The target is an archaeal protein containing a thiamine-binding protein domain.

Target sequence: MLTAEVIFIPIGTQSTTLSKYIKAAIESMNDSEVRVYPRAMATEIEADDLETLFSAIKKGQEAIMNMGVKRVVLSLKVDIRTDKDAFLEKKIESIGFQ

Starting minibinder: GKEVPAKVKIDESDKDILTVTFEFDFGDQEVEVTIVAPKTDEAKALAEENAATIVASLAKLFGYGLTKVKATKEKGDDSKTITFTFDINQ

This is the structural model for those sequences.
Amino acid sequence: MLTAEVIFIPIGTQSTTLSKYIKAAIESMNDSEVRVYPRAMATEIEADDLETLFSAIKKGQEAIMNMGVKRVVLSLKVDIRTDKDAFLEKKIESIGFQ
Amino acid sequence: GKEVPAKVKIDESDKDILTVTFEFDFGDQEVEVTIVAPKTDEAKALAEENAATIVASLAKLFGYGLTKVKATKEKGDDSKTITFTFDINQ
């Protein structure tokens, strides 16, 4: 189990509309494999592993882009609970240099 | 192909924690990932050894295919910076 804080920053939008983009991202990430907790300054996510976490975040980003946003800055902080294998809890597979 | 720089900073300045920051900019996307873990010799070695794999995997998740990777390492007093340059083939 890991926890994360994610911040999506849509770029090139009318500044007063940020909340609708973030709401769309949260709704898209709210999937059976992660738990999403909206907070005042960031969105908290609980996930079983890094692949599940990043898949949910990709969905959130895509939701914002689908609303006509051309650029999104992503800030993500991950808390990995396993000391021994903090960066290698799961090796990201199948990335081939092709 | 298009070259994209990515930076990995491994910050060892804290006594108890290791902070690894991944930053890269694909023009249309700007991604920063910070991973916080207990500071152990194993975590430090694994962060450096797997930095390229993690950056490549993040780029692929955001829809970018990477073909060639070049890496440059710089060492500071309390940190190490590894810069990767990728050819993008979408």
């Amino acid at each position: 189990m890991l926890t994360a804080e994610v911040i999506f920053i849509p770029i090139g939008t009318q500044s007063t509309t940020l909340s609708k983009y973030i709401k769309a991202a949260i709704e898209s990430m709210n999937d059976s494999e992660v738990r999403v907790y909206p907070r005042a300054m960031a969105t908290e996510i609980e996930a079983d592993d890094l692949e599940t976490l990043f898949s949910a975040i990709k969905k959130g980003q895509e939701a914002i882009m689908n609303m006509g946003v051309k650029r999104v800055v992503l800030s993500l902080k991950v808390d990995i609970r396993t000391d021994k294998d903090a960066f290698l809890e799961k090796k990201i597979e199948s990335i081939g240099f092709q | 192909g298009k070259e994209v720089p990515a930076k990995v900073k491994i910050d060892e300045s804290d006594k108890d924690i290791l902070t690894v920051t991944f930053e890269f900019d694909f023009g249309d996307q700007e991604v920063e990932v910070t991973i916080v873990a207990p500071k152990t010799d194993e975590a430090k070695a694994l962060a450096e050894e797997n930095a390229a794999t993690i950056v490549a995997s993040l780029a692929k998740l955001f829809g970018y295919g990477l073909t060639k990777v070049k890496a440059t390492k710089e060492k500071g007093d309390d940190s190490k910076t590894i810069t990767f340059t990728f050819d993008i083939n979408q």

Every structure and binding effect here was predicted by computation, and none was measured in a laboratory.

## Variant 1: Q29->E, I35->A, A56->P

These edits scored below the starting design, our reference, meaning the best design so far. On binder strand 3, Q29 had hydrogen-bonded to target Q61, and I35 had rested against target I80. A56, in binder helix 1, had only grazed target I95. The variant could not be placed reliably on the target. Lost packing or a helix-breaking proline might explain that, but the edits came together.

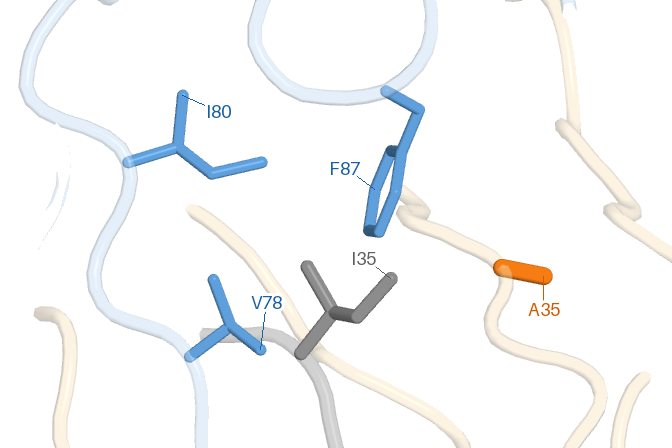
I35->A laid onto the reference pose beside target V78, I80 and F87, with the old side chain gray, the new one orange and target residues blue. Each close-up shows one of several predicted models, with close polar atoms joined by dashes; some don't hold up in repeat predictions, and the text doesn't count them.

## Variant 2: E30->K, E32->K, K60->A

Computed binding went down, and the pose became uncertain. Both binder glutamates had paired their backbones with a target strand, while K60, in helix 1, had no lasting contact. E30 had also formed a salt bridge with target R71, which a lysine would plausibly repel.

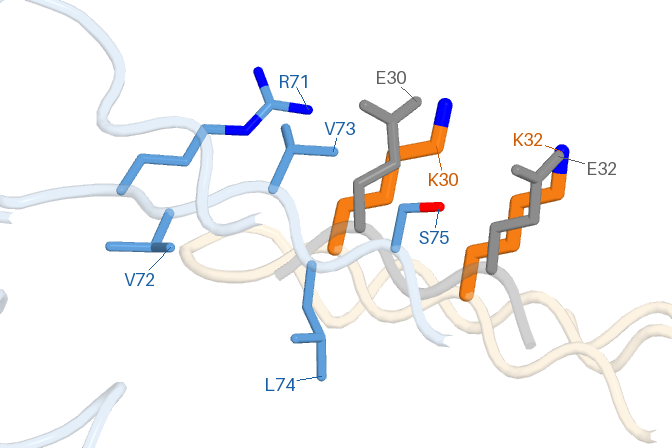
E30->K and E32->K beside target R71 through S75.

## Variant 3: V31->N, E32->A

This pair was predicted to impair binding. Binder V31 had brushed target L74, and E32 had made backbone hydrogen bonds to target L74 and L76. No dependable pose remained. Asparagine suits strands less well than valine, so the pairing may have suffered.

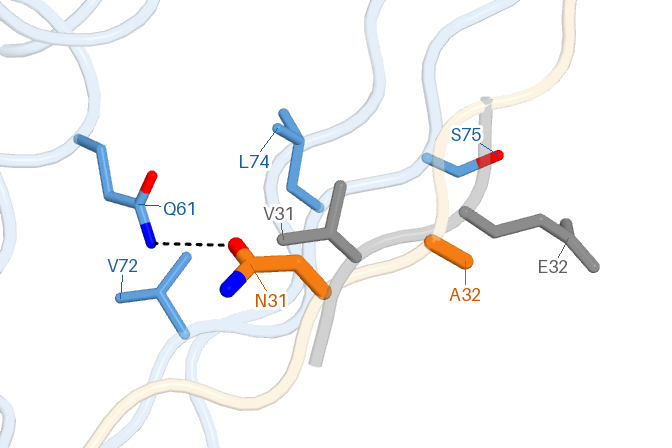
V31->N and E32->A beside target Q61, V72, L74 and S75.

## Variant 4: I35->A, A56->P

The result was inferior by the score, again with no settled pose. So these two edits from variant 1 were harmful even without Q29->E. We still could not separate trimming the side chain against target I80 from putting proline in the binder's helix.

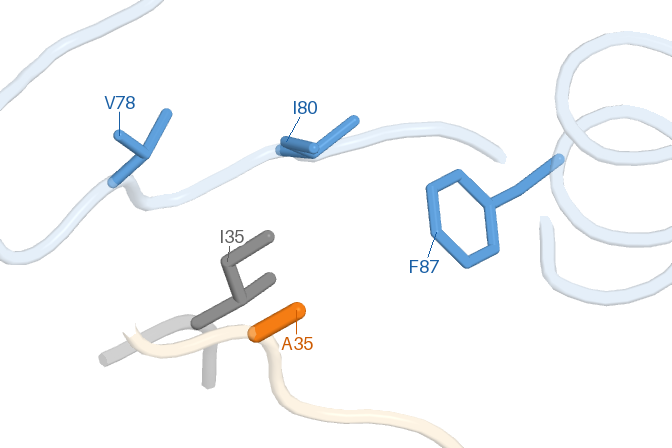
I35->A beside target V78, I80 and F87.

## Variant 5: L18->K, L58->I

Together these were expected to hurt. Binder L18, on strand 2, had no regular partner, whereas L58, in helix 1, had leaned on target F54. Isoleucine branches nearer the backbone and might fit less well there, but there was no trustworthy pose to check.

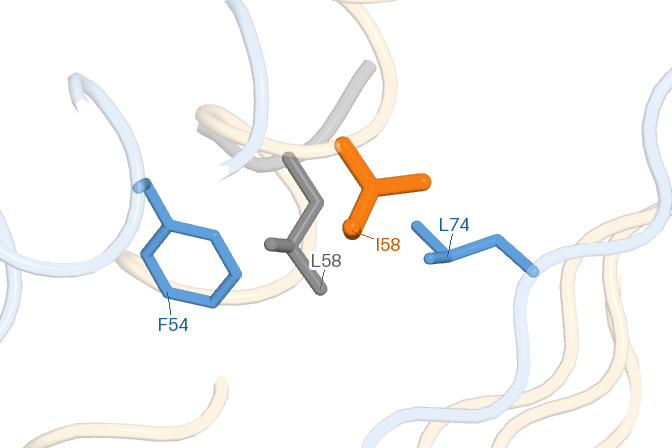
L58->I beside target F54 and L74.

## Variant 6: Q29->G

This single edit scored below the reference and left the pose unresolved. Glycine removed the side chain that had hydrogen-bonded to target Q61. It also makes a backbone more flexible, and either effect may have mattered in this particular background.

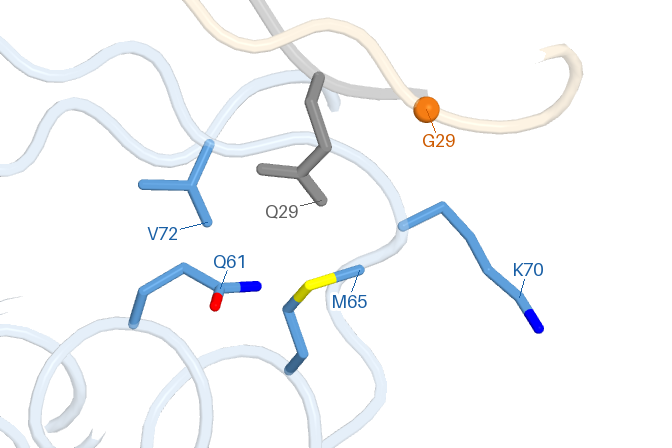
Q29->G beside target Q61, M65, K70 and V72.

## Variant 7: I35->A, L46->K, L58->P

Down went computed binding. Binder I35, L46 and L58 had made hydrophobic contact with target I80, L88 and F54, respectively. With a smaller side chain, a new charge and a helix proline arriving at once, the loss of a clear pose had no single culprit.

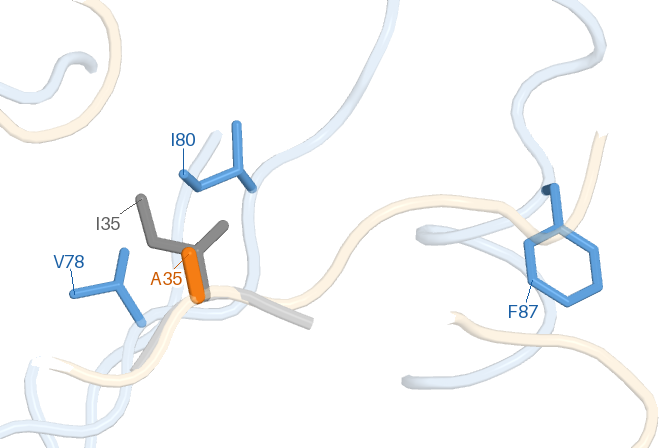
I35->A beside target V78, I80 and F87.

## Variant 8: V31->E, V69->L

The prediction was impaired binding, with the binder's placement uncertain. Its V31 had lightly touched target L74, and its loop residue V69 had sat against target F97. A charge near the hydrophobic L74 could have been costly.

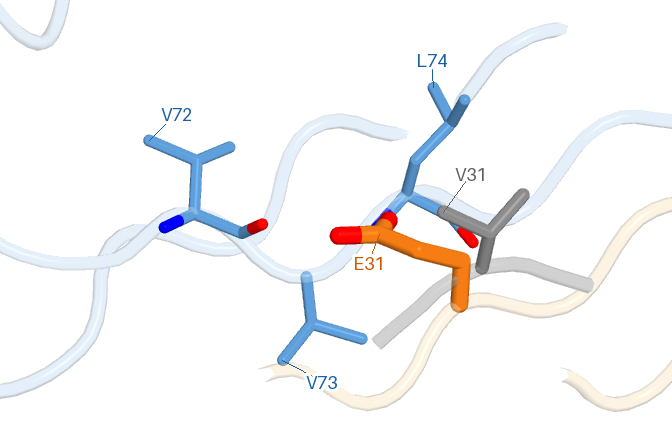
V31->E beside target V72, V73 and L74.

## Variant 9: T34->E, V69->L

This pair scored about level with the reference and was not kept. Binder E34 retained threonine's hydrogen bonds to target L76 and V78, understandably, since they ran through the backbone. L69 only skimmed target F97. Binder D25 lost its salt bridge to target R71, and E30 its backbone bond to target V72. That V69->L was tolerated here cast some suspicion on V31->E in variant 8.

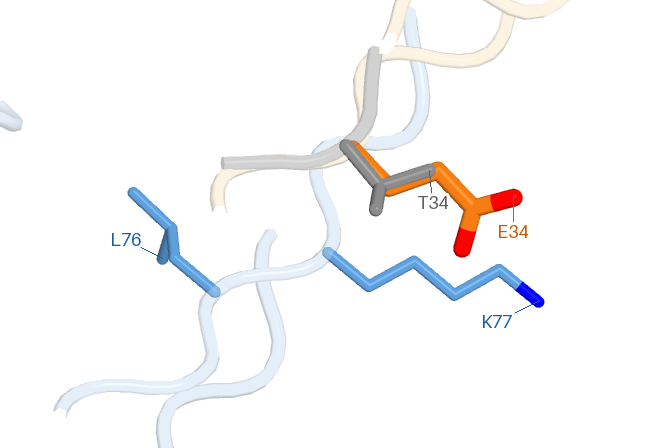
T34->E beside target L76 and K77.

## Variant 10: A43->R

This edit was predicted to improve binding, and the variant became the reference. In binder helix 1, A43 had touched target F87. The longer, positive arginine lay against target L88 and formed a salt bridge with target E89, a plausible source of the gain. But the pose also shifted: binder V31, P38 and L46 gained packing against target L74, R81 and E89, respectively, while D25 lost its bridge to target R71.

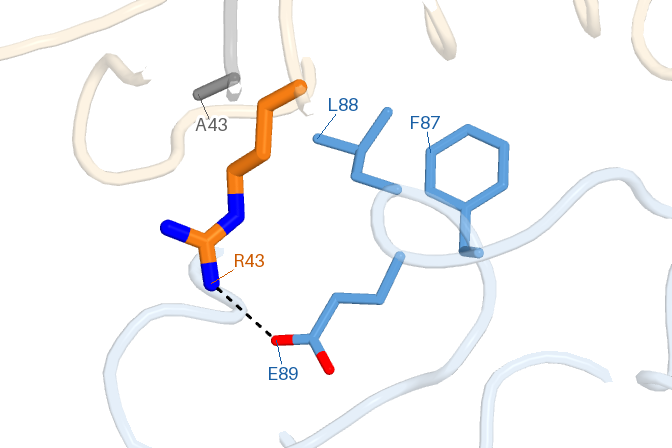
A43->R beside target F87, L88 and E89.

## Variant 11: E42->M, L46->M

The two methionines scored below the new reference and gave no reliable pose. In helix 1, binder E42 had lacked a consistent contact, while L46 had nestled against target L88, E89 and K90. Disturbing that packing was one possible cause, and losing the glutamate's charge another.

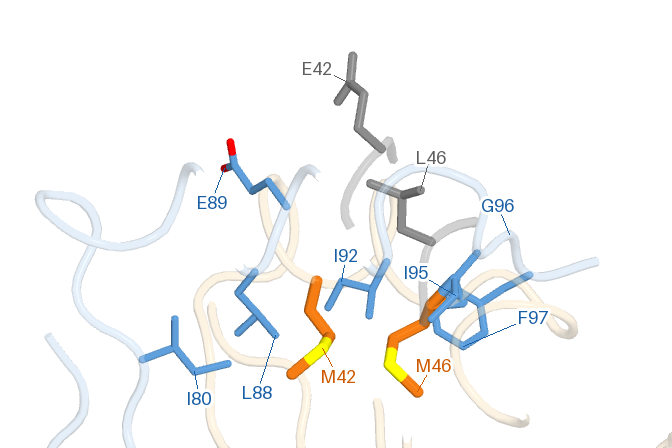
E42->M and L46->M with target I80, L88, E89, I92, I95, G96 and F97.

## Variant 12: G63->D

By the score, this edit was inferior. The binder's loop glycine had made no persistent contact, and the variant's pose was uncertain, so contacts did not explain the result.

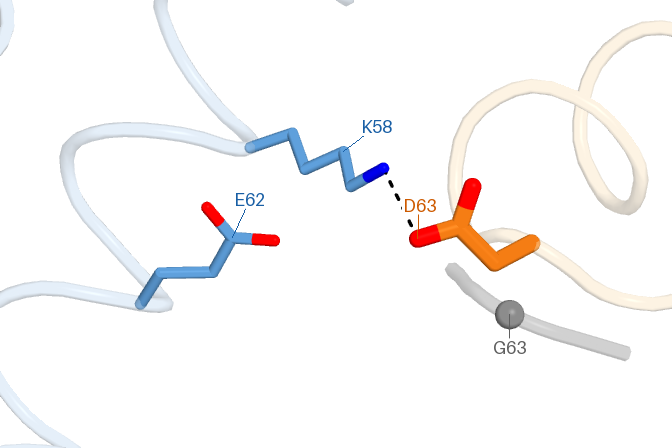
G63->D beside target K58 and E62.

## Variant 13: V33->I, N50->D, F62->I

Computed binding went down sharply, and no convincing pose survived. Binder V33 had met target L76, and F62 had lain against target Q61 and L74. N50, in binder helix 1, had hydrogen-bonded to the backbone of target F87, K90 and I92. Aspartate's side chain cannot donate hydrogen bonds as asparagine's does, which may have contributed, though either isoleucine could also have disturbed packing.

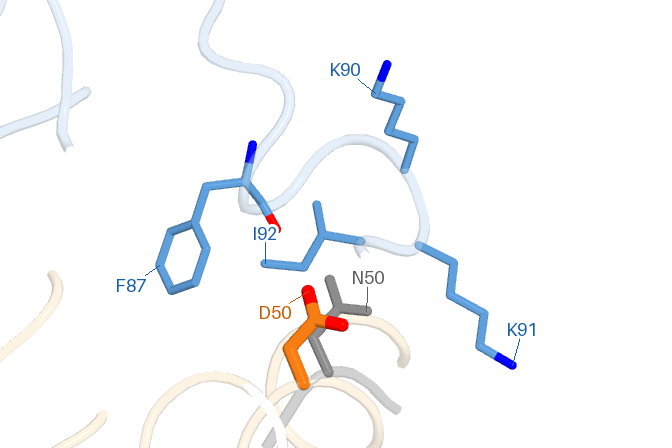
N50->D laid onto the reference pose beside target F87, K90, K91 and I92.

## Variant 14: P5->K, Q29->G, G63->D

This combination scored far above the reference and replaced it. Binder D63 formed a salt bridge with target K58, despite the like charge of target E62 nearby. G29 gave up the bond to target Q61 and just brushed target R71 and V72. Position 5, on strand 1, had no stable contact before or after. Elsewhere, binder D25 regained target R71, T53 bonded to the backbone of target I92, and S57 met target F54, while binder V31, V36 and P38 lost packing.

Now recall that Q29->G and G63->D had each lowered computed binding alone, the former before A43->R arrived. Their effects apparently depended on context, or P5->K acted indirectly. No single edit could take the credit.

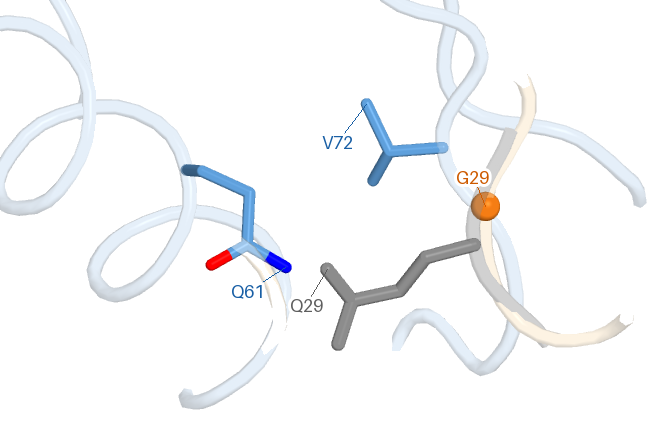
Q29->G beside target Q61 and V72.

## Variant 15: L46->K, K60->Q

These edits were expected to help, and both were carried forward. Binder K46 let go of target L88 through K90, while position 60 traded its contacts with target F97 for a backbone hydrogen bond to target K58. Binder I35 exchanged target F87 for V78, R43 left target L88, and N50 lost its bond to target F87. The design seemed to depend less on the target's C-terminal stretch.

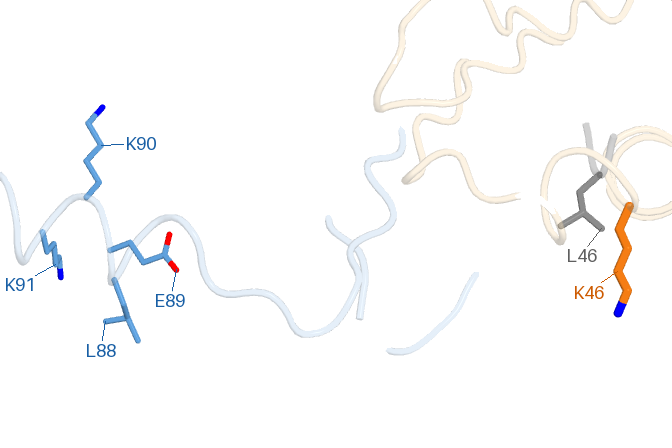
L46->K with target L88 through K91.

## Variant 16: D28->P, N89->E

Computed binding went up, and both edits stayed. In a binder loop, P28 kept aspartate's backbone bond to target V72, while position 89, on strand 6, still had no firm contact. Binder F62 gained packing against target L74. Proline may have stiffened the loop usefully, though its effect was not isolated.

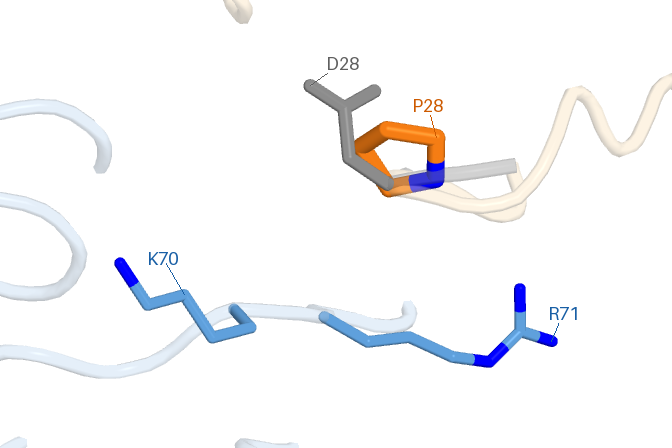
D28->P beside target K70 and R71.

## What the predictions favored

Variant 16 was the best overall and scored far above the start. It carried P5->K, D28->P, Q29->G, A43->R, L46->K, K60->Q, G63->D and N89->E.

Final sequence: GKEVKAKVKIDESDKDILTVTFEFDFGPGEVEVTIVAPKTDERKAKAEENAATIVASLAQLFDYGLTKVKATKEKGDDSKTITFTFDIEQ

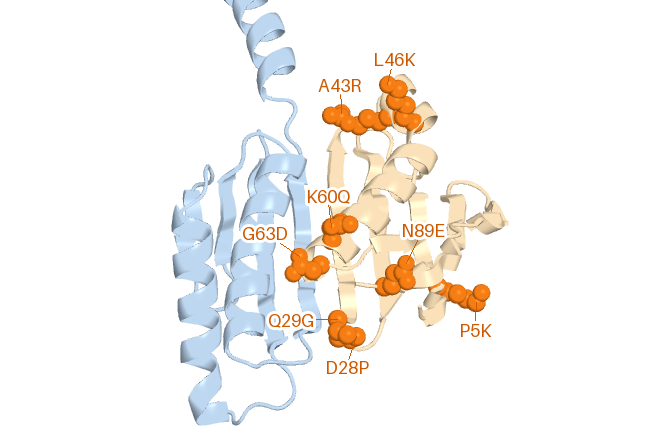
The final complex, with the target pale blue, the binder pale orange and side chains that differ from the start as orange spheres.

So what did this target want? The confidently predicted final interface rested on strand pairing: binder positions 28, 30, 32, 34 and 36 made backbone bonds along target V72 through I80. Beside that, the predictions favored hydrophobic side chains, with binder V33, I35 and A37 covering target L50, L76, V78 and I80. Binder I54, L58 and L61, joined by the small S57, gathered around target F54, and F62 reached target L74.

At the edges, they favored acidic side chains, with binder D25 and E30 facing target R71 and, only in combination, D63 facing target K58. R43 raised computed binding when introduced, though its salt bridge was not among the final contacts.

The predictions argued against prolines in helix 1, lysines at binder 30 and 32, polar residues at 31, a smaller side chain at 35 and aspartate at 50, although each warning came from grouped edits. They also favored giving an edit that failed alone another chance in new company.